# An antibody Fv against a RelE/StbE family toxin

The target was a type II toxin-antitoxin system mRNA interferase toxin of the RelE/StbE family, from Bacteria candidate phyla.

Target sequence: MKSIQYSPEFIKRWKRVPKNIKQKAIVKEKLFRQNCFHPSLKTHKLKGELSYQWAYSIDYHWRIVFYLNGNKAIFTTVGTHSVYK

Starting Fv, numbered sequentially along each chain: VH: DVQLQESGPSLVKPSQTLSLTCSVTGDSIAYDLWSWIRKFPGNRLEYMGYVFYDGTTFYNPSLKSRISITRDTSKNQYYLDLNSVTTEDTATYYCANSNLEYWGQGTLVTVSA VL: DIVLTQSPATLSVTPGNSVSLSCRASQSVERDLHWYQQKSHESPRLLIKYADELHSGIPSRFSGSGSGTDFTLSINSVETEDFGMYFCQQGDTFLVTFGGGTKLEIK

Co-folded model of the target and the binder:
Amino acid sequence: MKSIQYSPEFIKRWKRVPKNIKQKAIVKEKLFRQNCFHPSLKTHKLKGELSYQWAYSIDYHWRIVFYLNGNKAIFTTVGTHSVYK
Amino acid sequence: DVQLQESGPSLVKPSQTLSLTCSVTGDSIAYDLWSWIRKFPGNRLEYMGYVFYDGTTFYNPSLKSRISITRDTSKNQYYLDLNSVTTEDTATYYCANSNLEYWGQGTLVTVSA
Amino acid sequence: DIVLTQSPATLSVTPGNSVSLSCRASQSVERDLHWYQQKSHESPRLLIKYADELHSGIPSRFSGSGSGTDFTLSINSVETEDFGMYFCQQGDTFLVTFGGGTKLEIK
């Protein structure tokens, strides 16, 4: 099971996430802790990112961006489709 | 909508621990970040810290050795403990949600011998 | 710590006139700057979030502007219910900080 660390940017953006999306995100995070590539997460590699970041789906619109460092996952941001910029 | 309410003693003696409870309704504390803020006489606001949904905390460095923020998700409550208080800790104490949109009504705590 | 400096400390205004309140940050907070009103014996009330977003239920006579280090709260046609303290707050860092406040009072 990987440990999760939350970046300052993730904490800041979490404050703007709607309540119903926060609830879904916590459920998906439990799946992420079991397997960050669980099929229902639809985890995919981001294009053009120097740090080789990944994103997984909270729902159709909302994503969490992370990278892996050994046994740790670092959550870097959360948002909608514009989060990939 | 989210409602928050502070409770605890209004008078604490110097050197004792100030202990407050924030009771939350309309949202689960298990899904967000929950804060404590205080307002001193003279209208100065100070952010004290938060507890995050995974149980991790952040404390204002000015309070680090004295402050503890904890939670009980089964009661939907989170708590402030401030150790070794002095008269300079006299303030109105507020709990608030992550974006500081919803605040409790505030509780005045006086530190006096 | 990010220091927020509000000016003026006190602003006297006749109801019906317009005012602007300043908040300056010691370093860029981008747009993570928020405005609150606080009346005597009440909790702070969020007015403007993220520099210029009017919070739900707040009258449209309130508006915000700015980014980086310089921010303004504007009140068009001040009403008697608007008198009280106004605070800015930054959320760009883990340590949230508040300005010292501006007291808006009747002239």

Every structure and outcome here was predicted by computation, and none was tested at the bench.

## The heavy-chain loops H2 and H1

Let's begin with heavy-chain Y50→S/D54→S, where the predicted call was better binding. Both changes lay in CDR-H2. Y50 had only grazed target I11, and serine made no lasting contact, while heavy-chain F58 came to rest against I11. At position 54, serine lay against the target's strand residue Y6, as aspartate had. Removing a negative charge near target E29 may have helped, but neither change was tested alone. Although heavy-chain G26 and D27 lost touch with target K19, and heavy-chain Y53 with Y6, this variant became the baseline.

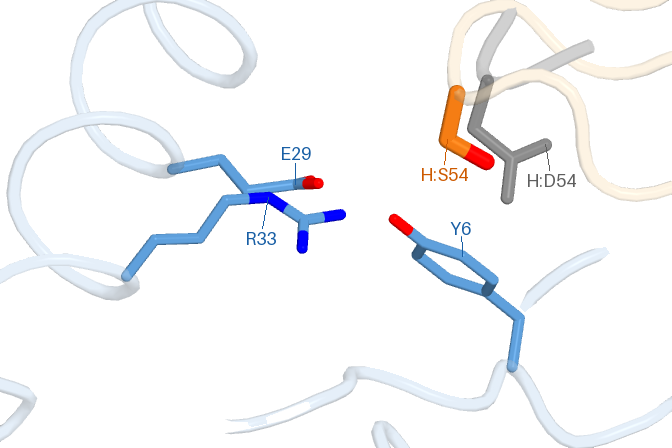
Heavy-chain D54→S near target Y6, E29 and R33, with the old side chain gray, the new one orange and the target's residues blue. These views use one predicted model apiece and draw its polar contacts as dashes; the text counts only contacts that most of the models share.

In terms of predicted binding, heavy-chain D32→N/light-chain G91→T was far inferior to the baseline. The complex could no longer be placed reliably. D32, in CDR-H1, had hydrogen-bonded to target W14 and formed a salt bridge with target K22. Asparagine has much the same shape but no charge, so it could not have kept that bridge. G91, in CDR-L3, had just brushed target K12, and a branched threonine might have crowded the loop. Either change could have been responsible, and both were dropped.

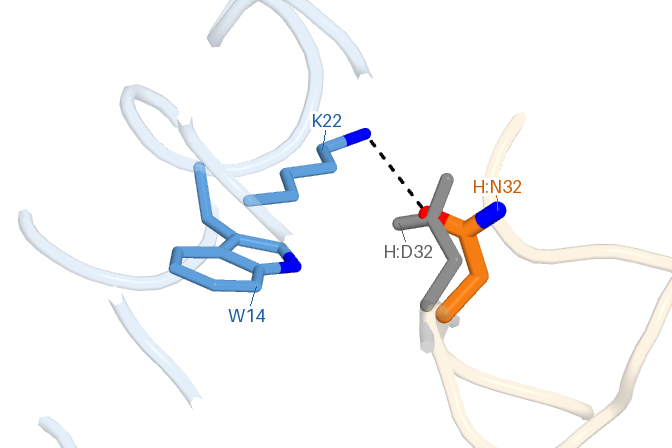
Heavy-chain D32→N, shown with target W14 and K22.

Next door, heavy-chain Y31→D was predicted to make the antibody bind better. Tyrosine and aspartate both leaned on target I26, so the contacts did not explain the gain. One possibility is that a negative charge suited this lysine-rich helical face, even without a salt bridge of its own. D31 joined the baseline.

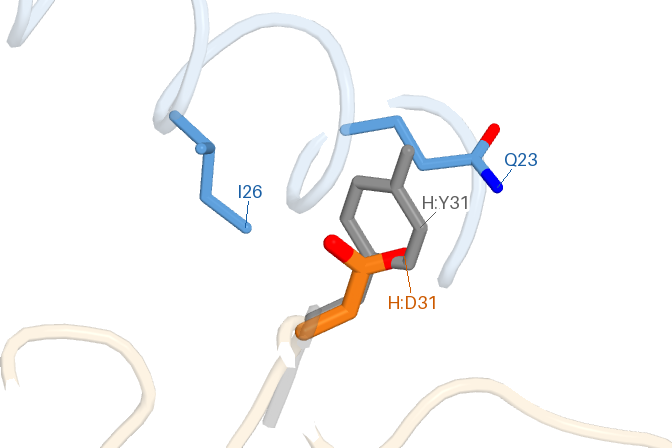
Heavy-chain Y31→D beside target Q23 and I26.

## Around target Y6, P8 and I11

The computed ranking put heavy-chain T56→I/light-chain F94→S about level with the baseline. In CDR-H2, threonine had touched target Y6, and the more hydrophobic isoleucine reached I4 as well. In CDR-L3, phenylalanine had rested on target P8, whereas serine met both P8 and I11. Heavy-chain Y53 and S54 gained hydrogen bonds to Y6, but packing was lost between heavy-chain D31, F52 and S54 and target I26, F10 and Y6, respectively. Gains and losses may have cancelled, and the baseline stayed as it was.

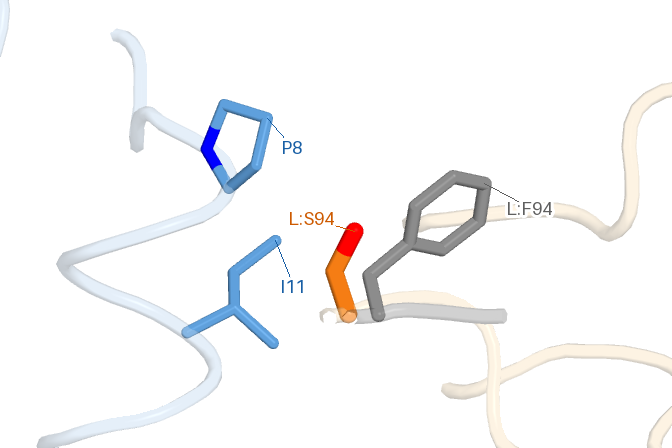
Light-chain F94→S next to target P8 and I11.

For heavy-chain S50→Y/light-chain F94→K, binding was expected to rise. The restored tyrosine settled against target I11, which serine had not reached, and took over that contact from heavy-chain F58. Lysine gave up the phenylalanine's contact with target P8 and found no steady partner, while the backbone of heavy-chain G26 regained its hydrogen bond to target K19. Covering I11 with a ring was a plausible benefit, though the credit could not be divided. Both changes were kept, leaving only S54 from the first variant.

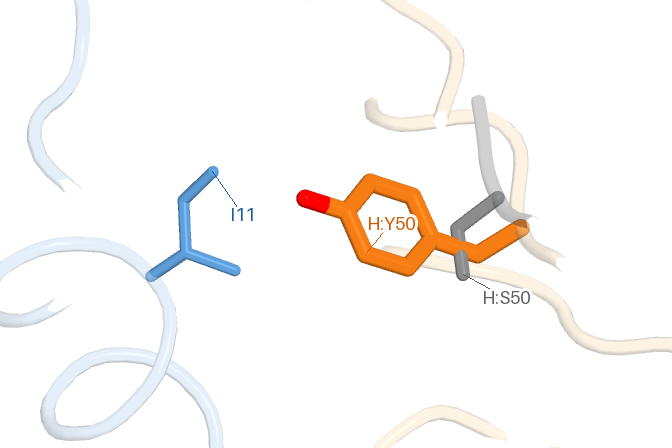
Heavy-chain S50→Y, shown with target I11.

## The target's basic residues and the loops facing them

For light-chain E53→H, the predicted call was no real difference. This CDR-L2 glutamate had formed a salt bridge with target R16. Histidine made no lasting contact, and elsewhere heavy-chain Y53 picked up target Y6. So here was a salt bridge that seemed dispensable, perhaps because water competes well for exposed charges. The baseline kept its glutamate.

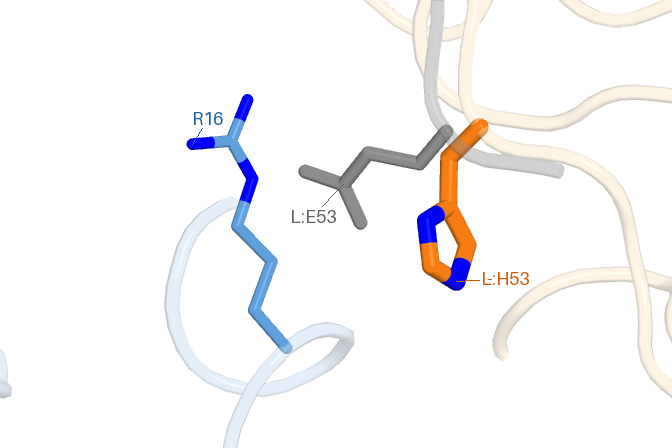
Light-chain E53→H near target R16.

In terms of binding, heavy-chain D31→Y/S54→G presumably left the antibody inferior to the baseline. Tyrosine actually touched more than aspartate had, adding target Q23 and a backbone hydrogen bond to W14 to the contact with I26. Glycine, having no side chain, let go of target Y6. Farther off, heavy-chain S98 lost its hydrogen bond to target K22, and the salt bridge to target K12 passed from light-chain D92 to light-chain D32. The result agreed with the earlier preference for aspartate at 31, although the glycine may have contributed too. Neither change was kept.

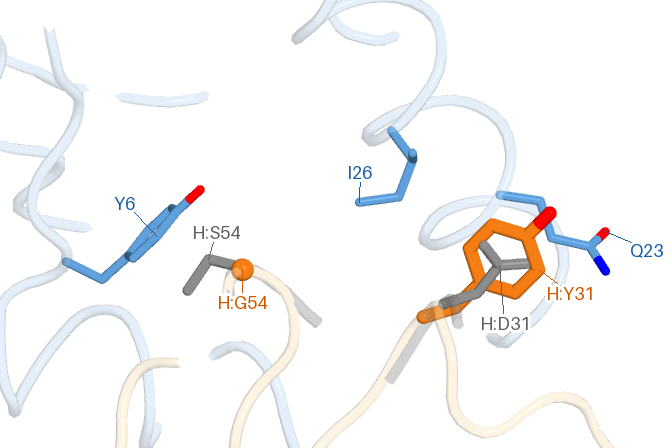
Heavy-chain D31→Y/S54→G among target Y6, Q23 and I26.

Light-chain Y50→N/G91→P was predicted to make the antibody bind far worse. The CDR-L2 tyrosine had lain against target R16, and asparagine replaced that broad contact with a hydrogen bond. Proline, like glycine, only skimmed target K12. Light-chain D32 gained salt bridges to K12 and R16, but light-chain D92 lost its bridge to K12 and heavy-chain G26 its bond to target K19. An aromatic face may have suited the flat end of arginine better, or proline may have strained CDR-L3. The new polar contacts did not rescue the variant, and it was set aside.

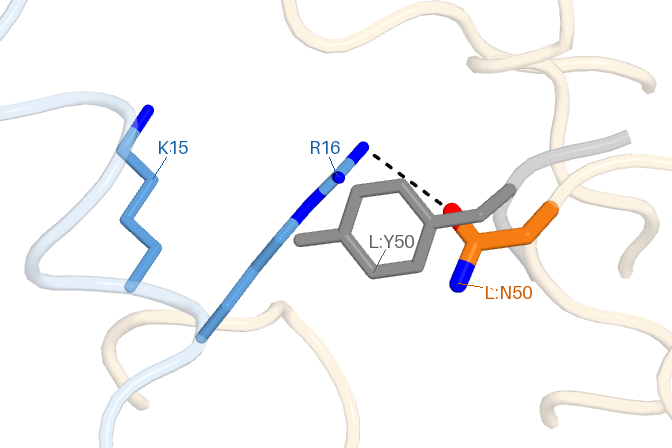
Light-chain Y50→N beside target K15 and R16.

## CDR-H2 and the neighbouring light chain

The computed ranking placed heavy-chain Y53→E far below the baseline, with no dependable binding pose. Tyrosine had packed against target W14 and I26 and hydrogen-bonded to E29. Glutamate would have removed that ring and brought one negative charge toward another. Since this was a single change, it pointed directly at position 53, and the tyrosine stayed.

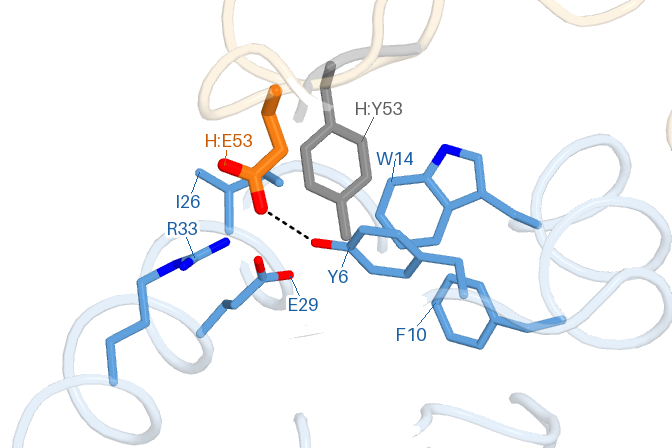
Heavy-chain Y53→E, shown with target Y6, F10, W14, I26, E29 and R33.

For light-chain G91→A/D92→G, binding was expected to fall. Glycine at 91 had grazed target K12, and alanine made similarly faint contact with K12 and K15. At 92, a salt bridge to K12 gave way to a glancing touch, and heavy-chain G26 again lost target K19. The missing charge pair was the natural suspect, but every variant that replaced G91 had also fared badly, always alongside another change. The baseline retained both residues.

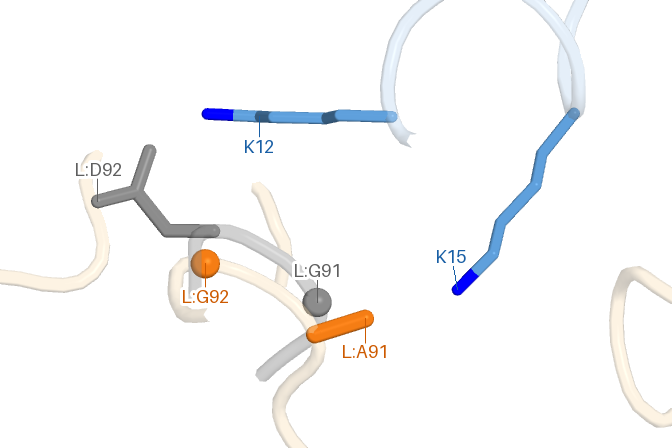
Light-chain G91→A/D92→G near target K12 and K15.

For heavy-chain F52→H, the predicted call was far worse, and no trustworthy pose emerged. This CDR-H2 phenylalanine had nestled among target Y6, F10, I11 and W14, a hydrophobic cluster where strand meets helix. Histidine is also a ring, but it is smaller and more polar, and burying its nitrogens there would probably have been costly. F52 remained.

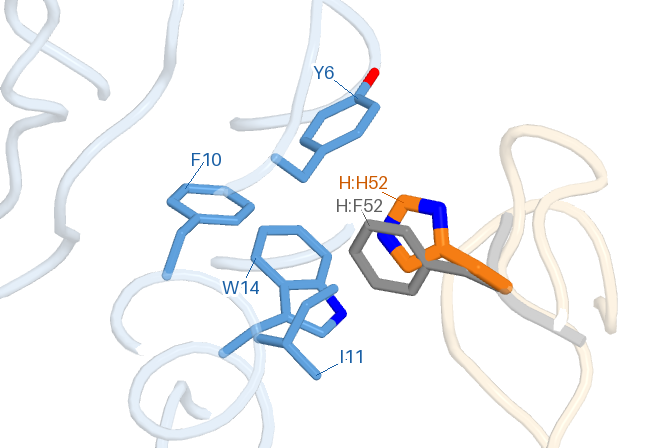
Heavy-chain F52→H among target Y6, F10, I11 and W14.

In terms of predicted binding, heavy-chain Y50→R/light-chain E53→P was far inferior to the baseline, again without a reliable pose. The tyrosine had covered target I11, and the glutamate had paired with target R16. Remember that earlier variants had tolerated losing each of these side chains, so the incoming residues were likelier culprits. Arginine may have put a bulky charge beside a hydrophobic patch, or proline may have distorted CDR-L2. Both were discarded.

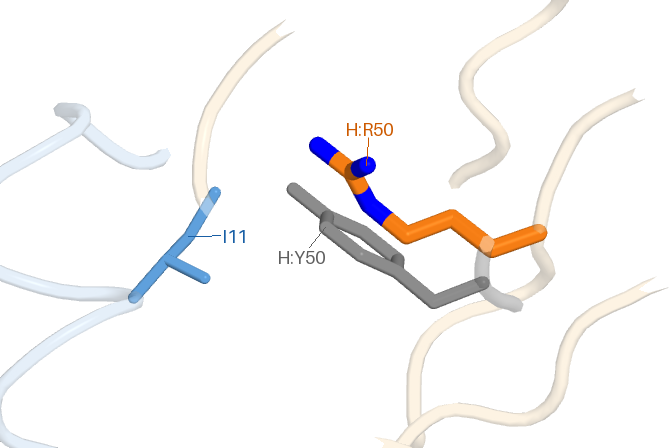
Heavy-chain Y50→R, shown with target I11.

## CDR-H2 against the target's aromatic residues

Heavy-chain T56→I, this time alone, was predicted to make the antibody bind better. In this baseline threonine had no steady contact, whereas isoleucine packed against target Y6, plausibly by offering the ring more hydrocarbon surface. Heavy-chain Y53 also reached Y6, and heavy-chain S98 reached target K15. Heavy-chain D27 lost a salt bridge to target K19, and heavy-chain Y50 slipped off I11. The earlier tie may have reflected the accompanying light-chain serine or the different baseline. I56 was carried forward.

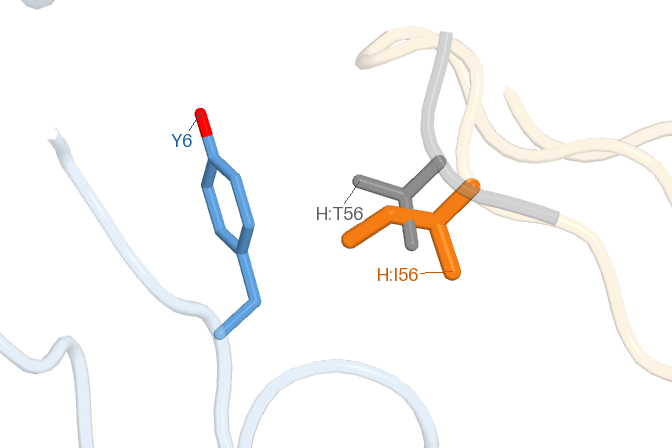
Heavy-chain T56→I beside target Y6.

The computed ranking put heavy-chain Y53→L far below the baseline. Leucine kept the tyrosine's packing against target Y6, W14 and I26, but lost both the contact and the hydrogen bond with E29. Heavy-chain D31 and D27 gained contacts, while heavy-chain D32 lost its bond to W14, G26 its bond to K19, and S54 its hold on Y6. Taken with the glutamate result, this suggested that the site needed tyrosine's combination of a broad ring and a hydrogen-bond donor. Leucine was not adopted.

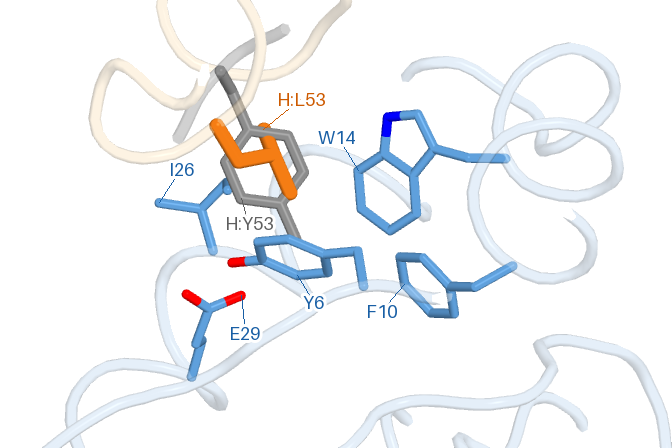
Heavy-chain Y53→L, shown with target Y6, F10, W14, I26 and E29.

For heavy-chain F52→H, now on the baseline containing I56, binding was expected to fall sharply. As before, the phenylalanine had contacted target Y6, F10, I11 and W14, and the histidine variant could not be docked with confidence. Extra packing nearby apparently did not compensate for a polar ring in this cluster, and the baseline stood.

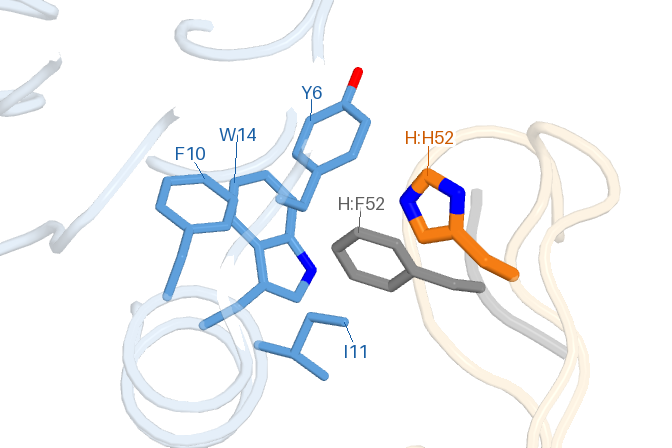
Heavy-chain F52→H, laid onto the earlier design's pose, with target Y6, F10, I11 and W14.

## The whole interface

The best design overall was the baseline established by T56→I. It differed from the start by heavy-chain Y31→D/D54→S/T56→I and light-chain F94→K, the last of which now rested against target P8. It was predicted to bind far better than the starting antibody, with a confidently modelled interface.

Final sequence: VH: DVQLQESGPSLVKPSQTLSLTCSVTGDSIADDLWSWIRKFPGNRLEYMGYVFYSGITFYNPSLKSRISITRDTSKNQYYLDLNSVTTEDTATYYCANSNLEYWGQGTLVTVSA VL: DIVLTQSPATLSVTPGNSVSLSCRASQSVERDLHWYQQKSHESPRLLIKYADELHSGIPSRFSGSGSGTDFTLSINSVETEDFGMYFCQQGDTKLVTFGGGTKLEIK

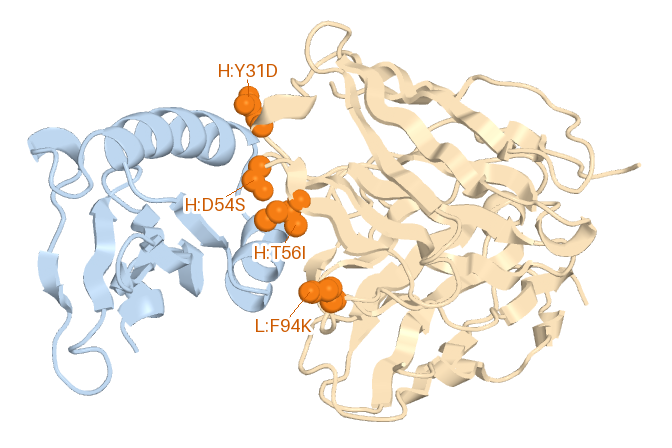
The final complex, with the target pale blue, the binder pale orange and the side chains that differ from the start as orange spheres.

So what did this target want? Above all, the predictions favored two aromatic residues in heavy-chain CDR-H2: a nonpolar ring at 52 against target Y6, F10, I11 and W14, and a tyrosine at 53 that covered W14 and I26 while hydrogen-bonding to E29. Around them, they favored isoleucine at heavy-chain 56 against Y6 and aspartate over tyrosine at heavy-chain 31. Serine at heavy-chain 54 and lysine at light-chain 94 appeared compatible, though neither was isolated.

On the evidence of paired changes, the predictions also favored keeping heavy-chain D32 for target W14 and K22, light-chain D92 for K12, light-chain Y50 for R16, and glycine at light-chain 91. The salt bridge from light-chain E53 looked optional. They argued most clearly against histidine at heavy-chain 52 and glutamate or leucine at heavy-chain 53, and more tentatively against arginine at heavy-chain 50 and proline at light-chain 53 or 91. New contacts elsewhere did not make up for disturbing the aromatic core.